Interviewer: The target is an acyl-CoA thioester hydrolase from Xanthomonadales.

Target sequence: MSAIDEGIGAVALPLLARVPMAVRWGDLDAFNHVNNAAFLVYAQEARLAWLAGVEGAWFDETMMPVVAAAQVNYRRQLAWPARIAVELATKRMGNSSVTIAHRIVDEHDATVVYADGEVVMVWIDPASGRSVPLPPAIRAACQSSLESGATTSK

Starting binder: SNYMKISDKDFKDIMVGFNAIKKMLKELIEMYKRAKAAGDEKLAEKLLKMVEFSRKNIKNYFRNNFGGYMSDEEVEELYKELMQ

The two are predicted to dock like this:
């Protein structure tokens, strides 16, 4: 029986991406602690790095992503210098949206969690601001990550 | 001539979408700068294309959503003010 909690702080799902990065001195407050807002930036950087690697049409004059909601739980203070990894997972897909969970962990010890949370991305028609269906390339990328991992229980 | 009056609710709704697109543009520009500083030219090139689309998209959003409430000149004037 697994003791893993399926909450945001203990992501057991197959990873959509794992993006290593270094904490930058510009991310710090006056006391050598990463500003809480910088954790959102790390999650954003990882998400944009992953998106930039998605092949196919998903961003043009007729469709683009926006962040509709974001939630972050701060777990542990992070100081400079440090190396971290942002782990992304697809939590849910809707018709026009995808919920991406993240964990910001020590690069070499994923049990050390600095922050975790989720972001809801919605695709819109930028001319109107109305939602549109997820681009096929995005749906495939998010679904492919789920399929490349262990089969979930039926 | 026959411009509609914009309600507080409609203005707020339009500004939510405008600010979401503007935030995406800012995020892409910041990541582009970091990719360039890190020497990651492949990532920087892809991000630059997204920045280019975002600039066009925010202009089109603004014009399409405010164009029924004011003249074209007034729309452009407000856009310039909000993009400062």
């Amino acid at each position: 029986m697994s003791a893993i909690d399926e909450g945001i702080g203990a992501v057991a799902l197959p990873l959509l991406a794992r993006v290593p990065m270094a904490v930058r001195w510009g991310d710090l407050d006056a006391f050598n602690h990463v500003n809480n807002a910088a954790f959102l930036v790390y999650a954003q950087e990882a998400r944009l790095a992953w998106l930039a690697g998605v092949e196919g049409a998903w961003f043009d004059e007729t469709m683009m992503p926006v962040v509709a909601a974001a939630q972050v739980n701060y777990r542990r203070q992070l100081a400079w210098p440090a190396r971290i990894a942002v782990e992304l997972a697809t939590k849910r897909m809707g018709n026009s949206s995808v919920t991406i969970a993240h964990r910001i962990v020590d690069e070499h010890d994923a049990t050390v969690v600095y922050a975790d949370g989720e972001v809801v991305m919605v695709w819109i028609d930028p001319a109107s601001g109305r939602s549109v269906p997820l681009p096929p390339a995005i749906r495939a990328a998010c679904q492919s990550s789920l399929e490349s991992g262990a089969t979930t229980s039926k | 001539s026959n411009y509609m009056k914009i309600s507080d609710k409609d203005f707020k709704d339009i500004m939510v979408g405008f600010n979401a697109i503007k935030k995406m543009l800012k995020e892409l520009i910041e990541m582009y700068k970091r990719a360039k500083a890190a020497g990651d030219e492949k990532l920087a090139e892809k991000l630059l294309k997204m920045v280019e689309f975002s600039r066009k998209n925010i202009k089109n959003y603004f014009r399409n959503n405010f164009g029924g409430y004011m003249s074209d000149e007034e729309v452009e004037e407000l856009y310039k003010e909000l993009m400062q």

Every structure and outcome we discuss is computed, not measured in a laboratory. The first round edits the starting design, our first parent, meaning the best design so far. The edit is L28A/M50Q. What do the old residues do?

Designer: Leu28, on the binder's helix 1, packs against the target's Leu48 and Phe59. Met50, on helix 2, covers the target's Ala52, Trp58 and Phe59. With both changed, predicted binding is far weaker, so the parent stays. The model no longer places the binder with confidence. Probably Ala28 is too small and Gln50 too polar for this greasy patch.

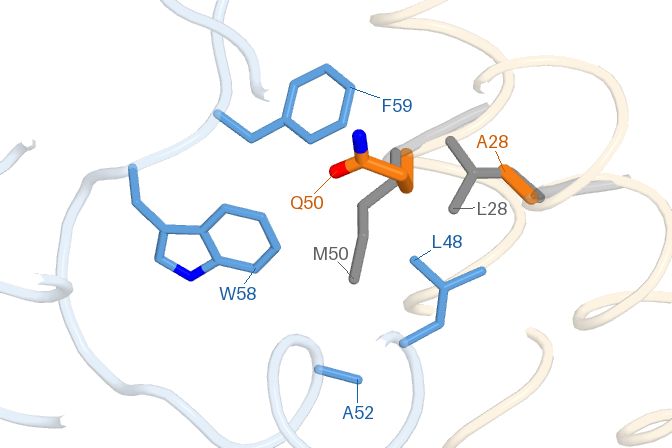
L28A/M50Q, with the old side chains in gray, the new in orange and the target's Leu48, Ala52, Trp58 and Phe59 in blue. Here and below, any dashes link polar atoms that lie close in one sampled model; the text counts only contacts that most of the models share.

Interviewer: Next is M24F/M31S, both on helix 1.

Designer: Met24 sits on the target's Met64 and Pro65, while Met31 covers its Glu45, Leu48 and Ala49. Predicted binding is essentially unchanged, and the parent stays. Phe24 adds contacts with the target's Leu48 and Phe59, but Ser31 keeps only Leu48. Perhaps the larger aromatic offsets what the small serine gives up.

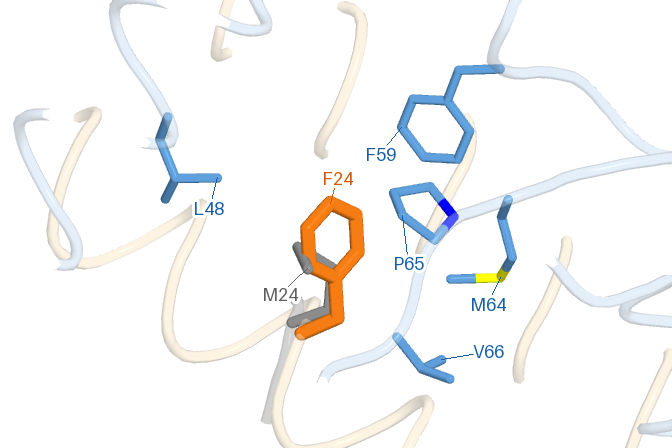
M24F beside the target's Leu48, Phe59, Met64, Pro65 and Val66.

Interviewer: M24F returns in the next round, as M24F/R34H/N60K. What is at stake at the two new positions?

Designer: Arg34, on helix 1, forms a salt bridge with the target's Glu45 but also lies near its Arg24, a like charge. Asn60, on helix 2, only grazes the target's Ala127. The triple edit comes out behind in the prediction, so it is dropped. Phe24 gains the target's Phe59 and Lys60 rests on Ala127, but His34 has only a faint touch on Glu45. The contacts don't show which edit is to blame.

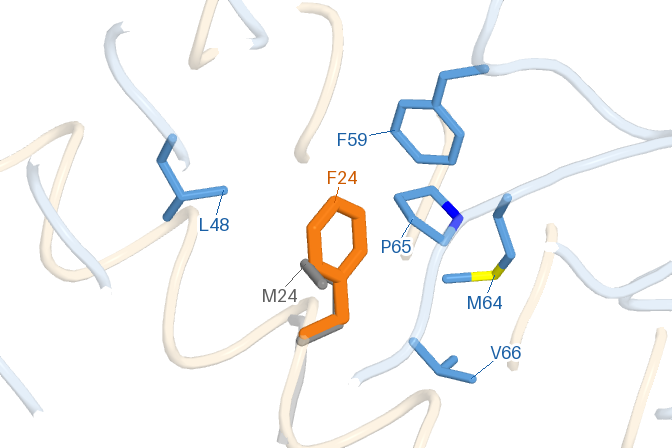
M24F, from the triple edit, with the target's Leu48, Phe59, Met64, Pro65 and Val66.

Interviewer: Now A20R/K56L/N65W, which puts in three larger or greasier side chains.

Designer: Ala20, on helix 1, packs against the target's Val66. On helix 2, Lys56 skims Glu61, and the side chain of Asn65 hydrogen-bonds to the backbone of Ala127. Computed binding goes down sharply, and the parent stands. The binder settles in a different place, with Arg20 on the target's Leu48, Ala49 and Ala52, and Trp65 on its Ala22 and Arg24. The bulk of Arg20 and Trp65 may not fit the original arrangement.

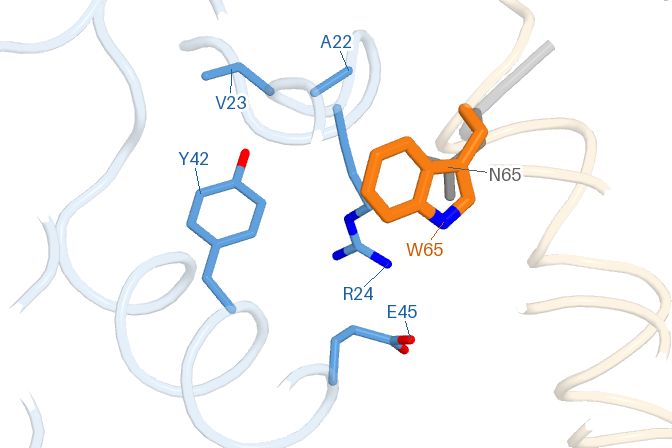
N65W, with the target's Ala22, Val23, Arg24, Tyr42 and Glu45.

Interviewer: The next edit, M31N/L43D, makes two nonpolar positions polar.

Designer: Met31 still covers the target's Glu45, Leu48 and Ala49, and Leu43, on helix 2, lightly meets Ala52. This edit is expected to hurt badly, so neither change is kept. Asn31 holds only Leu48, and Asp43 finds no lasting partner. A charge at 43, beside a nonpolar surface, is a plausible cost, though the pair isn't separated.

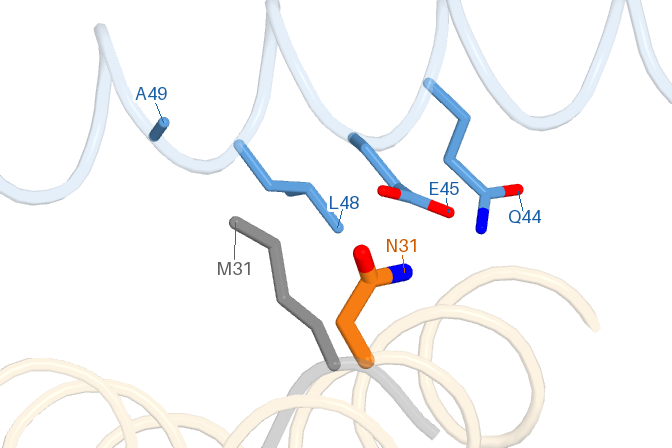
M31N, near the target's Gln44, Glu45, Leu48 and Ala49.

Interviewer: R34H comes back, this time as R34H/F53Q. What does Phe53 contribute?

Designer: Phe53, on helix 2, packs on the target's Phe59, Asp60 and Glu61, while Arg34 still bridges to Glu45 near Arg24. Predicted binding is improved, and both edits carry forward into a new parent. His34 packs on the target's Glu45 and hydrogen-bonds to it, and Gln53 keeps Phe59 and Asp60. Easing the like charge near Arg24 may help, as may a polar side chain beside the acidic loop.

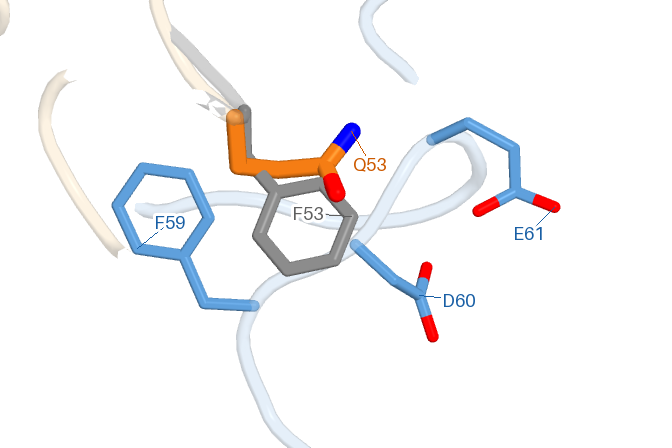
F53Q, facing the target's Phe59, Asp60 and Glu61.

Interviewer: On that parent, the next round tries E30W/K46I.

Designer: Glu30, on helix 1, has no steady partner, and Lys46, on helix 2, lightly meets the target's Ala52 and Gly53. Computed binding goes down by a wide margin, and the parent is kept. Yet Trp30 packs on the target's Val41 and hydrogen-bonds to Glu45, and Ile46 packs on Ala52. Meanwhile His34 loses its hydrogen bond to Glu45, so Trp30 may be competing for the same partner.

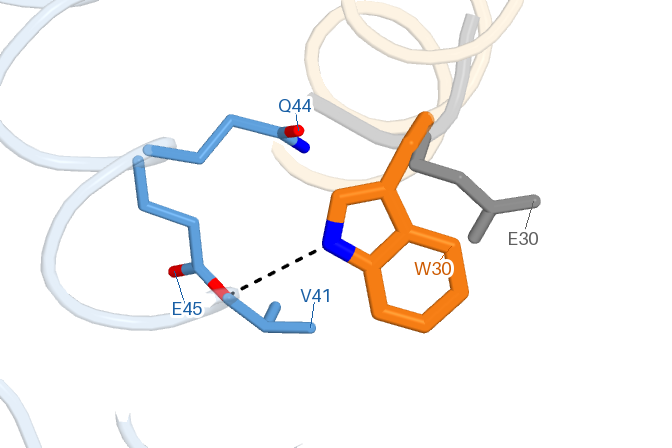
E30W, with the target's Val41, Gln44 and Glu45.

Interviewer: Then M50K/Q53M, two neighbors on helix 2.

Designer: Met50 rests on the target's Ala52, Trp58 and Phe59, and Gln53 on its Phe59 and Asp60. The double edit is expected to hurt a great deal and goes no further. Lys50 keeps all three contacts and adds a hydrogen bond to the backbone of the target's Val54, while Met53 keeps only Phe59. The likely burden is lysine's charge among nonpolar neighbors.

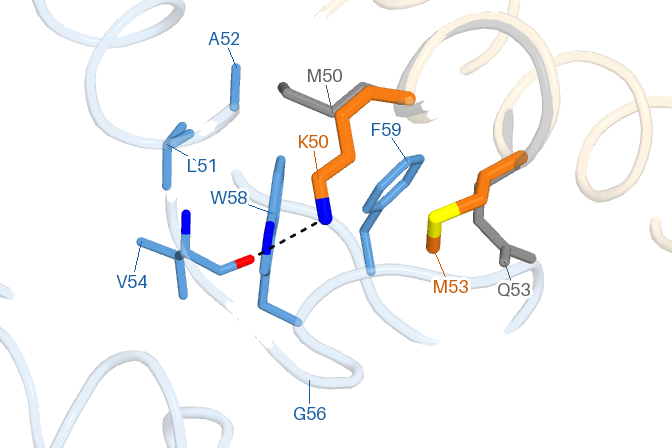
M50K/Q53M, with the target's Leu51, Ala52, Val54, Gly56, Trp58 and Phe59.

Interviewer: The next round, I21V/H34R, puts arginine back at 34.

Designer: Ile21, on helix 1, packs on the target's Met64, Ile124 and Pro126, and His34 hydrogen-bonds to Glu45. The edit lands far behind in the prediction, leaving the parent in place. Val21 retains only Met64. Arg34 regains its salt bridge with Glu45, but again sits near the like charge of Arg24. Valine's smaller size or that charge could be responsible.

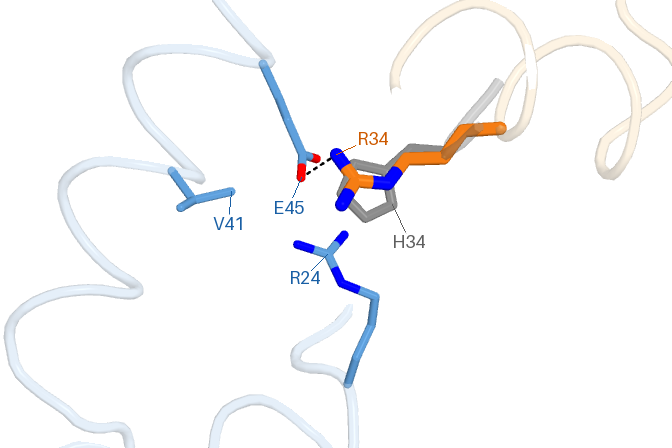
H34R, with the target's Arg24, Val41 and Glu45.

Interviewer: L28P/N65D touches both helices. What do those residues hold?

Designer: Leu28 packs on the target's Phe59, and the side chain of Asn65 hydrogen-bonds to the backbone of Ala127. Predicted binding is much reduced, and the parent remains. The model finds no placement it trusts. Proline commonly disrupts a helix, which is the simplest explanation, though Asp65 isn't tested alone.

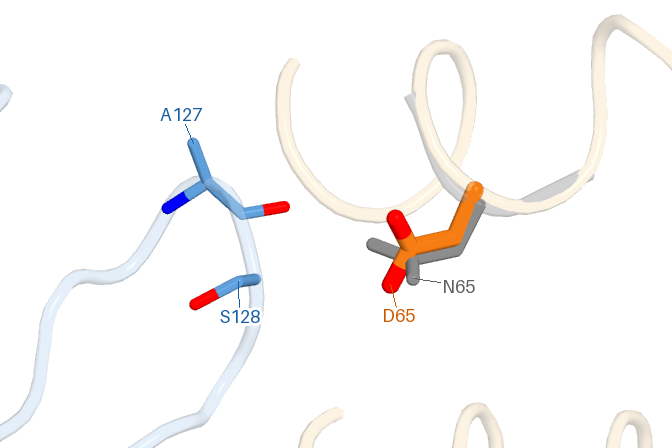
N65D, near the target's Ala127 and Ser128.

Interviewer: D13K/M31S brings serine back at 31.

Designer: Asp13, near the start of helix 1, has no steady contact, and Met31 covers the target's Glu45, Leu48 and Ala49. The pair comes out ahead in the prediction, so both edits join the parent. Lys13 now packs on the target's Ser128, while Ser31 only grazes Glu45 and Leu48. The binder shifts, and Met24 gains Trp58 and Phe59. The smaller serine may permit that shift, but the edits' effects can't be separated.

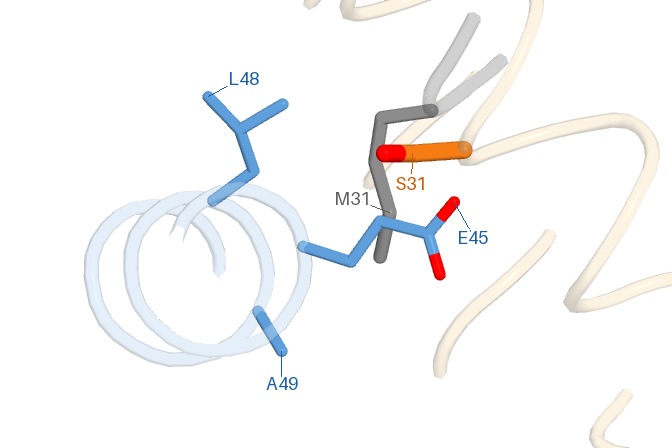
M31S, beside the target's Glu45, Leu48 and Ala49.

Interviewer: With that parent, M50L/N65L tries leucine twice on helix 2.

Designer: Met50 now packs on the target's Leu51, Ala52 and Trp58, while Asn65 just reaches Ala127. Predicted binding holds level, and the parent is retained. Leu50 trades Leu51 for Phe59, and Leu65 packs more fully on Ala127. At 50, one nonpolar side chain replaces another, which fits the small effect.

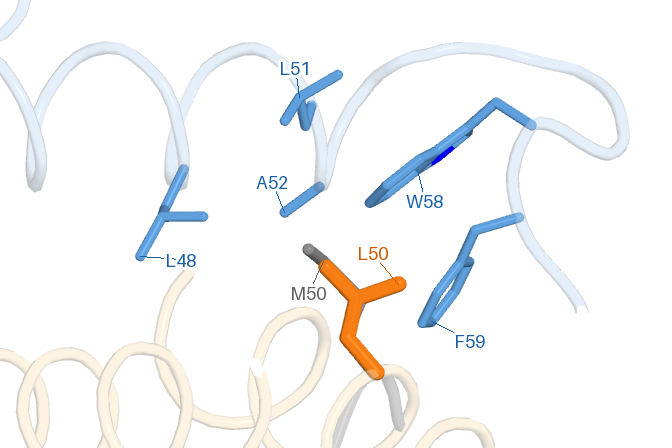
M50L, with the target's Leu48, Leu51, Ala52, Trp58 and Phe59.

Interviewer: The next edit is I21R/N57R/N64Y.

Designer: Ile21 packs on the target's Met64 and Pro126. On helix 2, Asn57 packs on Asp60 and Glu61, and Asn64 skims Glu61. Predicted binding is far weaker, so all three are discarded, and no reliable placement emerges. Arg21 would put a charge against nonpolar Met64 and Pro126, a likely problem that may outweigh any attraction between Arg57 and the acidic loop.

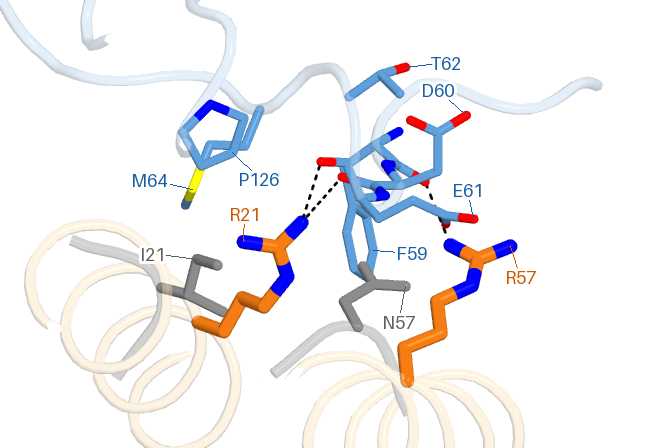
I21R/N57R, near the target's Phe59, Asp60, Glu61, Thr62, Met64 and Pro126.

Interviewer: Now E27K/L28F/N65Q. What are the starting contacts?

Designer: On helix 1, Glu27 packs on the target's Gln44 and Leu28 on its Leu48. Asn65 still has a slight touch on Ala127. The edit is expected to hurt severely, and the parent survives. Phe28 actually gains the target's Trp58 and Phe59, and Lys27 stays on Gln44. However, Lys13 loses Ser128. Lys27 also brings positive charge to a place where Glu27 paired with the target's Arg47 in an earlier parent, a possible cost.

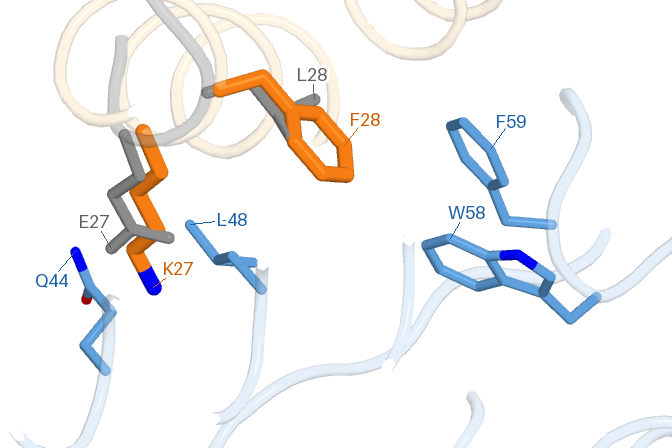
E27K/L28F, with the target's Gln44, Leu48, Trp58 and Phe59.

Interviewer: G17E/L43A changes one residue on each helix.

Designer: Gly17, on helix 1, brushes the target's Pro126, and Leu43, on helix 2, packs on Ala49. Computed binding drops heavily, and the parent is unchanged. The binder shifts: Glu17 reaches the target's Gly129, Ala43 touches nothing steadily, and Lys13 loses Ser128. Alanine is probably too small to replace Leu43's contact.

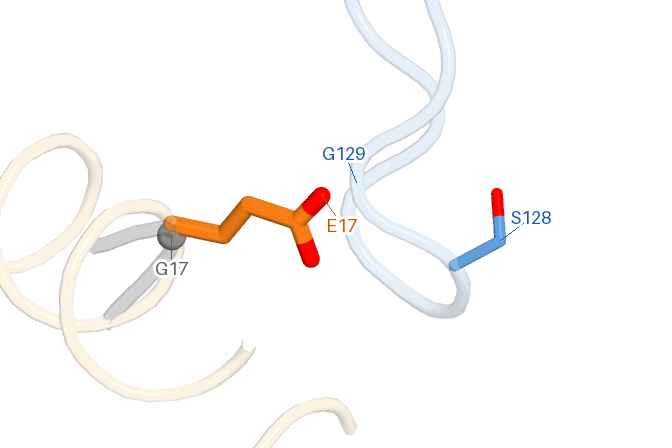
G17E, with the target's Ser128 and Gly129.

Interviewer: The next round is A20F/H34K/N57D.

Designer: Ala20 packs on the target's Met64. His34 packs on Arg24 and Glu45 and hydrogen-bonds to Glu45, while Asn57 lies on Asp60 and Glu61. The triple edit falls far behind in the prediction and is rejected, with no dependable placement. Asp57 would set like charges against the target's acidic pair, one likely cause among three edits.

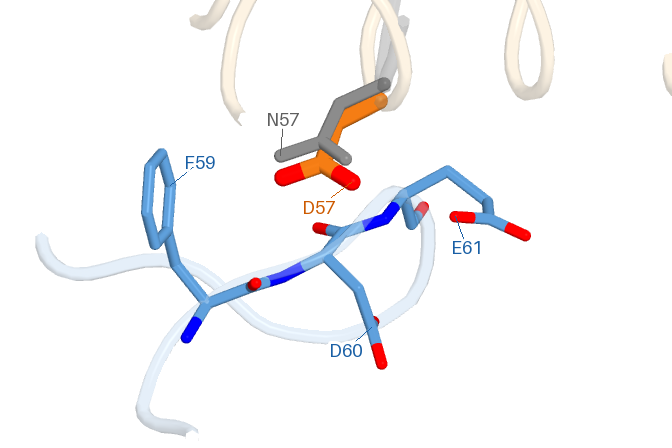
N57D, facing the target's Phe59, Asp60 and Glu61.

Interviewer: K46Y/N64Y puts two tyrosines on helix 2.

Designer: Lys46 packs on the target's Ala52, and Asn64 grazes Glu61. Predicted binding is much weaker, so the parent keeps both old residues. The model can't settle on a position for the binder. Tyrosine's bulk may be hard to fit, but the contacts don't establish why.

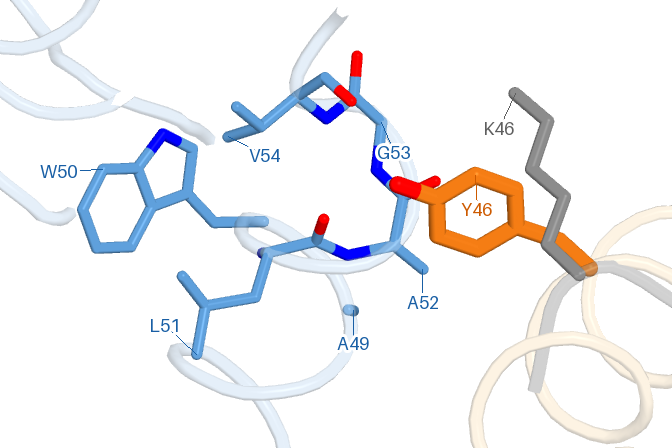
K46Y, near the target's Ala49, Trp50, Leu51, Ala52, Gly53 and Val54.

Interviewer: And I21M/K26D/E30G, all on helix 1?

Designer: Ile21 packs on the target's Met64 and Pro126, while Lys26 and Glu30 have no steady contacts. The edit is expected to help, and all three changes carry forward. Met21 keeps both partners and adds Glu61, perhaps because its side chain is longer. Asp26 and Gly30 still touch nothing steadily, so the contacts don't reveal their share.

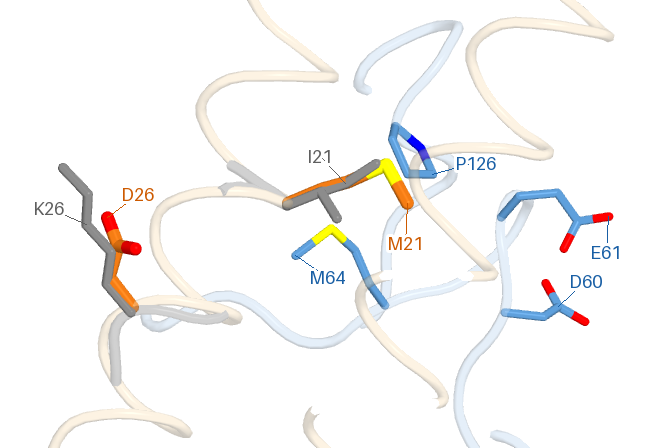
I21M/K26D, with the target's Asp60, Glu61, Met64 and Pro126.

Interviewer: That was the last round. Which design stands as the overall best?

Designer: The parent from that round. It carries D13K/I21M/K26D/E30G/M31S/R34H/F53Q, and its predicted binding is far stronger than the starting design's.

Final binder: SNYMKISDKDFKKIMVGFNAMKKMLDELIGSYKHAKAAGDEKLAEKLLKMVEQSRKNIKNYFRNNFGGYMSDEEVEELYKELMQ

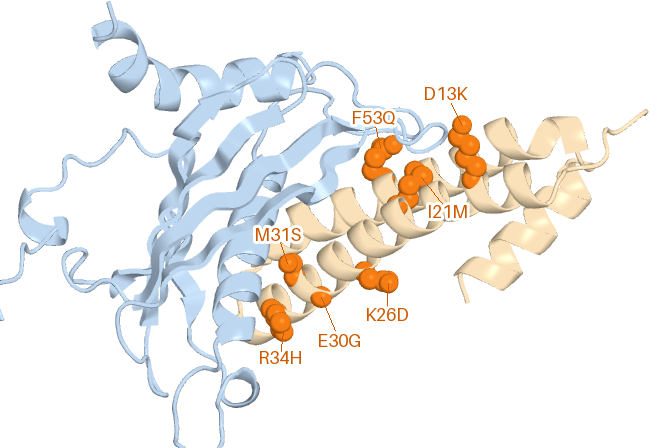
The whole final complex, with the target in pale blue, the binder in pale orange and the side chains that differ from the start as orange spheres.

Interviewer: What does this target want from a binder?

Designer: The predictions favor a nonpolar core. Met21 and Met24 meet the target's Met64 and Pro65 region, Leu28 and Leu47 meet Leu48, Leu43 meets Ala49, and Met50 meets Leu51, Ala52 and Trp58. At 50, leucine holds level, while glutamine and lysine appear only in edits that fall far behind. Position 28 fares badly with alanine, proline or phenylalanine, so more contact isn't enough.

Around the core, the predictions favor polar side chains matched to their neighbors: His34 between the target's Arg24 and Glu45, Gln53 by Phe59, and uncharged Asn57 by Asp60 and Glu61. Small residues suit some places: Ala20 stays through every parent, and Ser31 is accepted despite touching little. Lys13 can reach Ser128.

What to avoid is charge against the nonpolar patch, proline within helix 1, and bulky replacements at 20 or 46. These lessons stay tentative, because every round combines edits and no position is tested alone.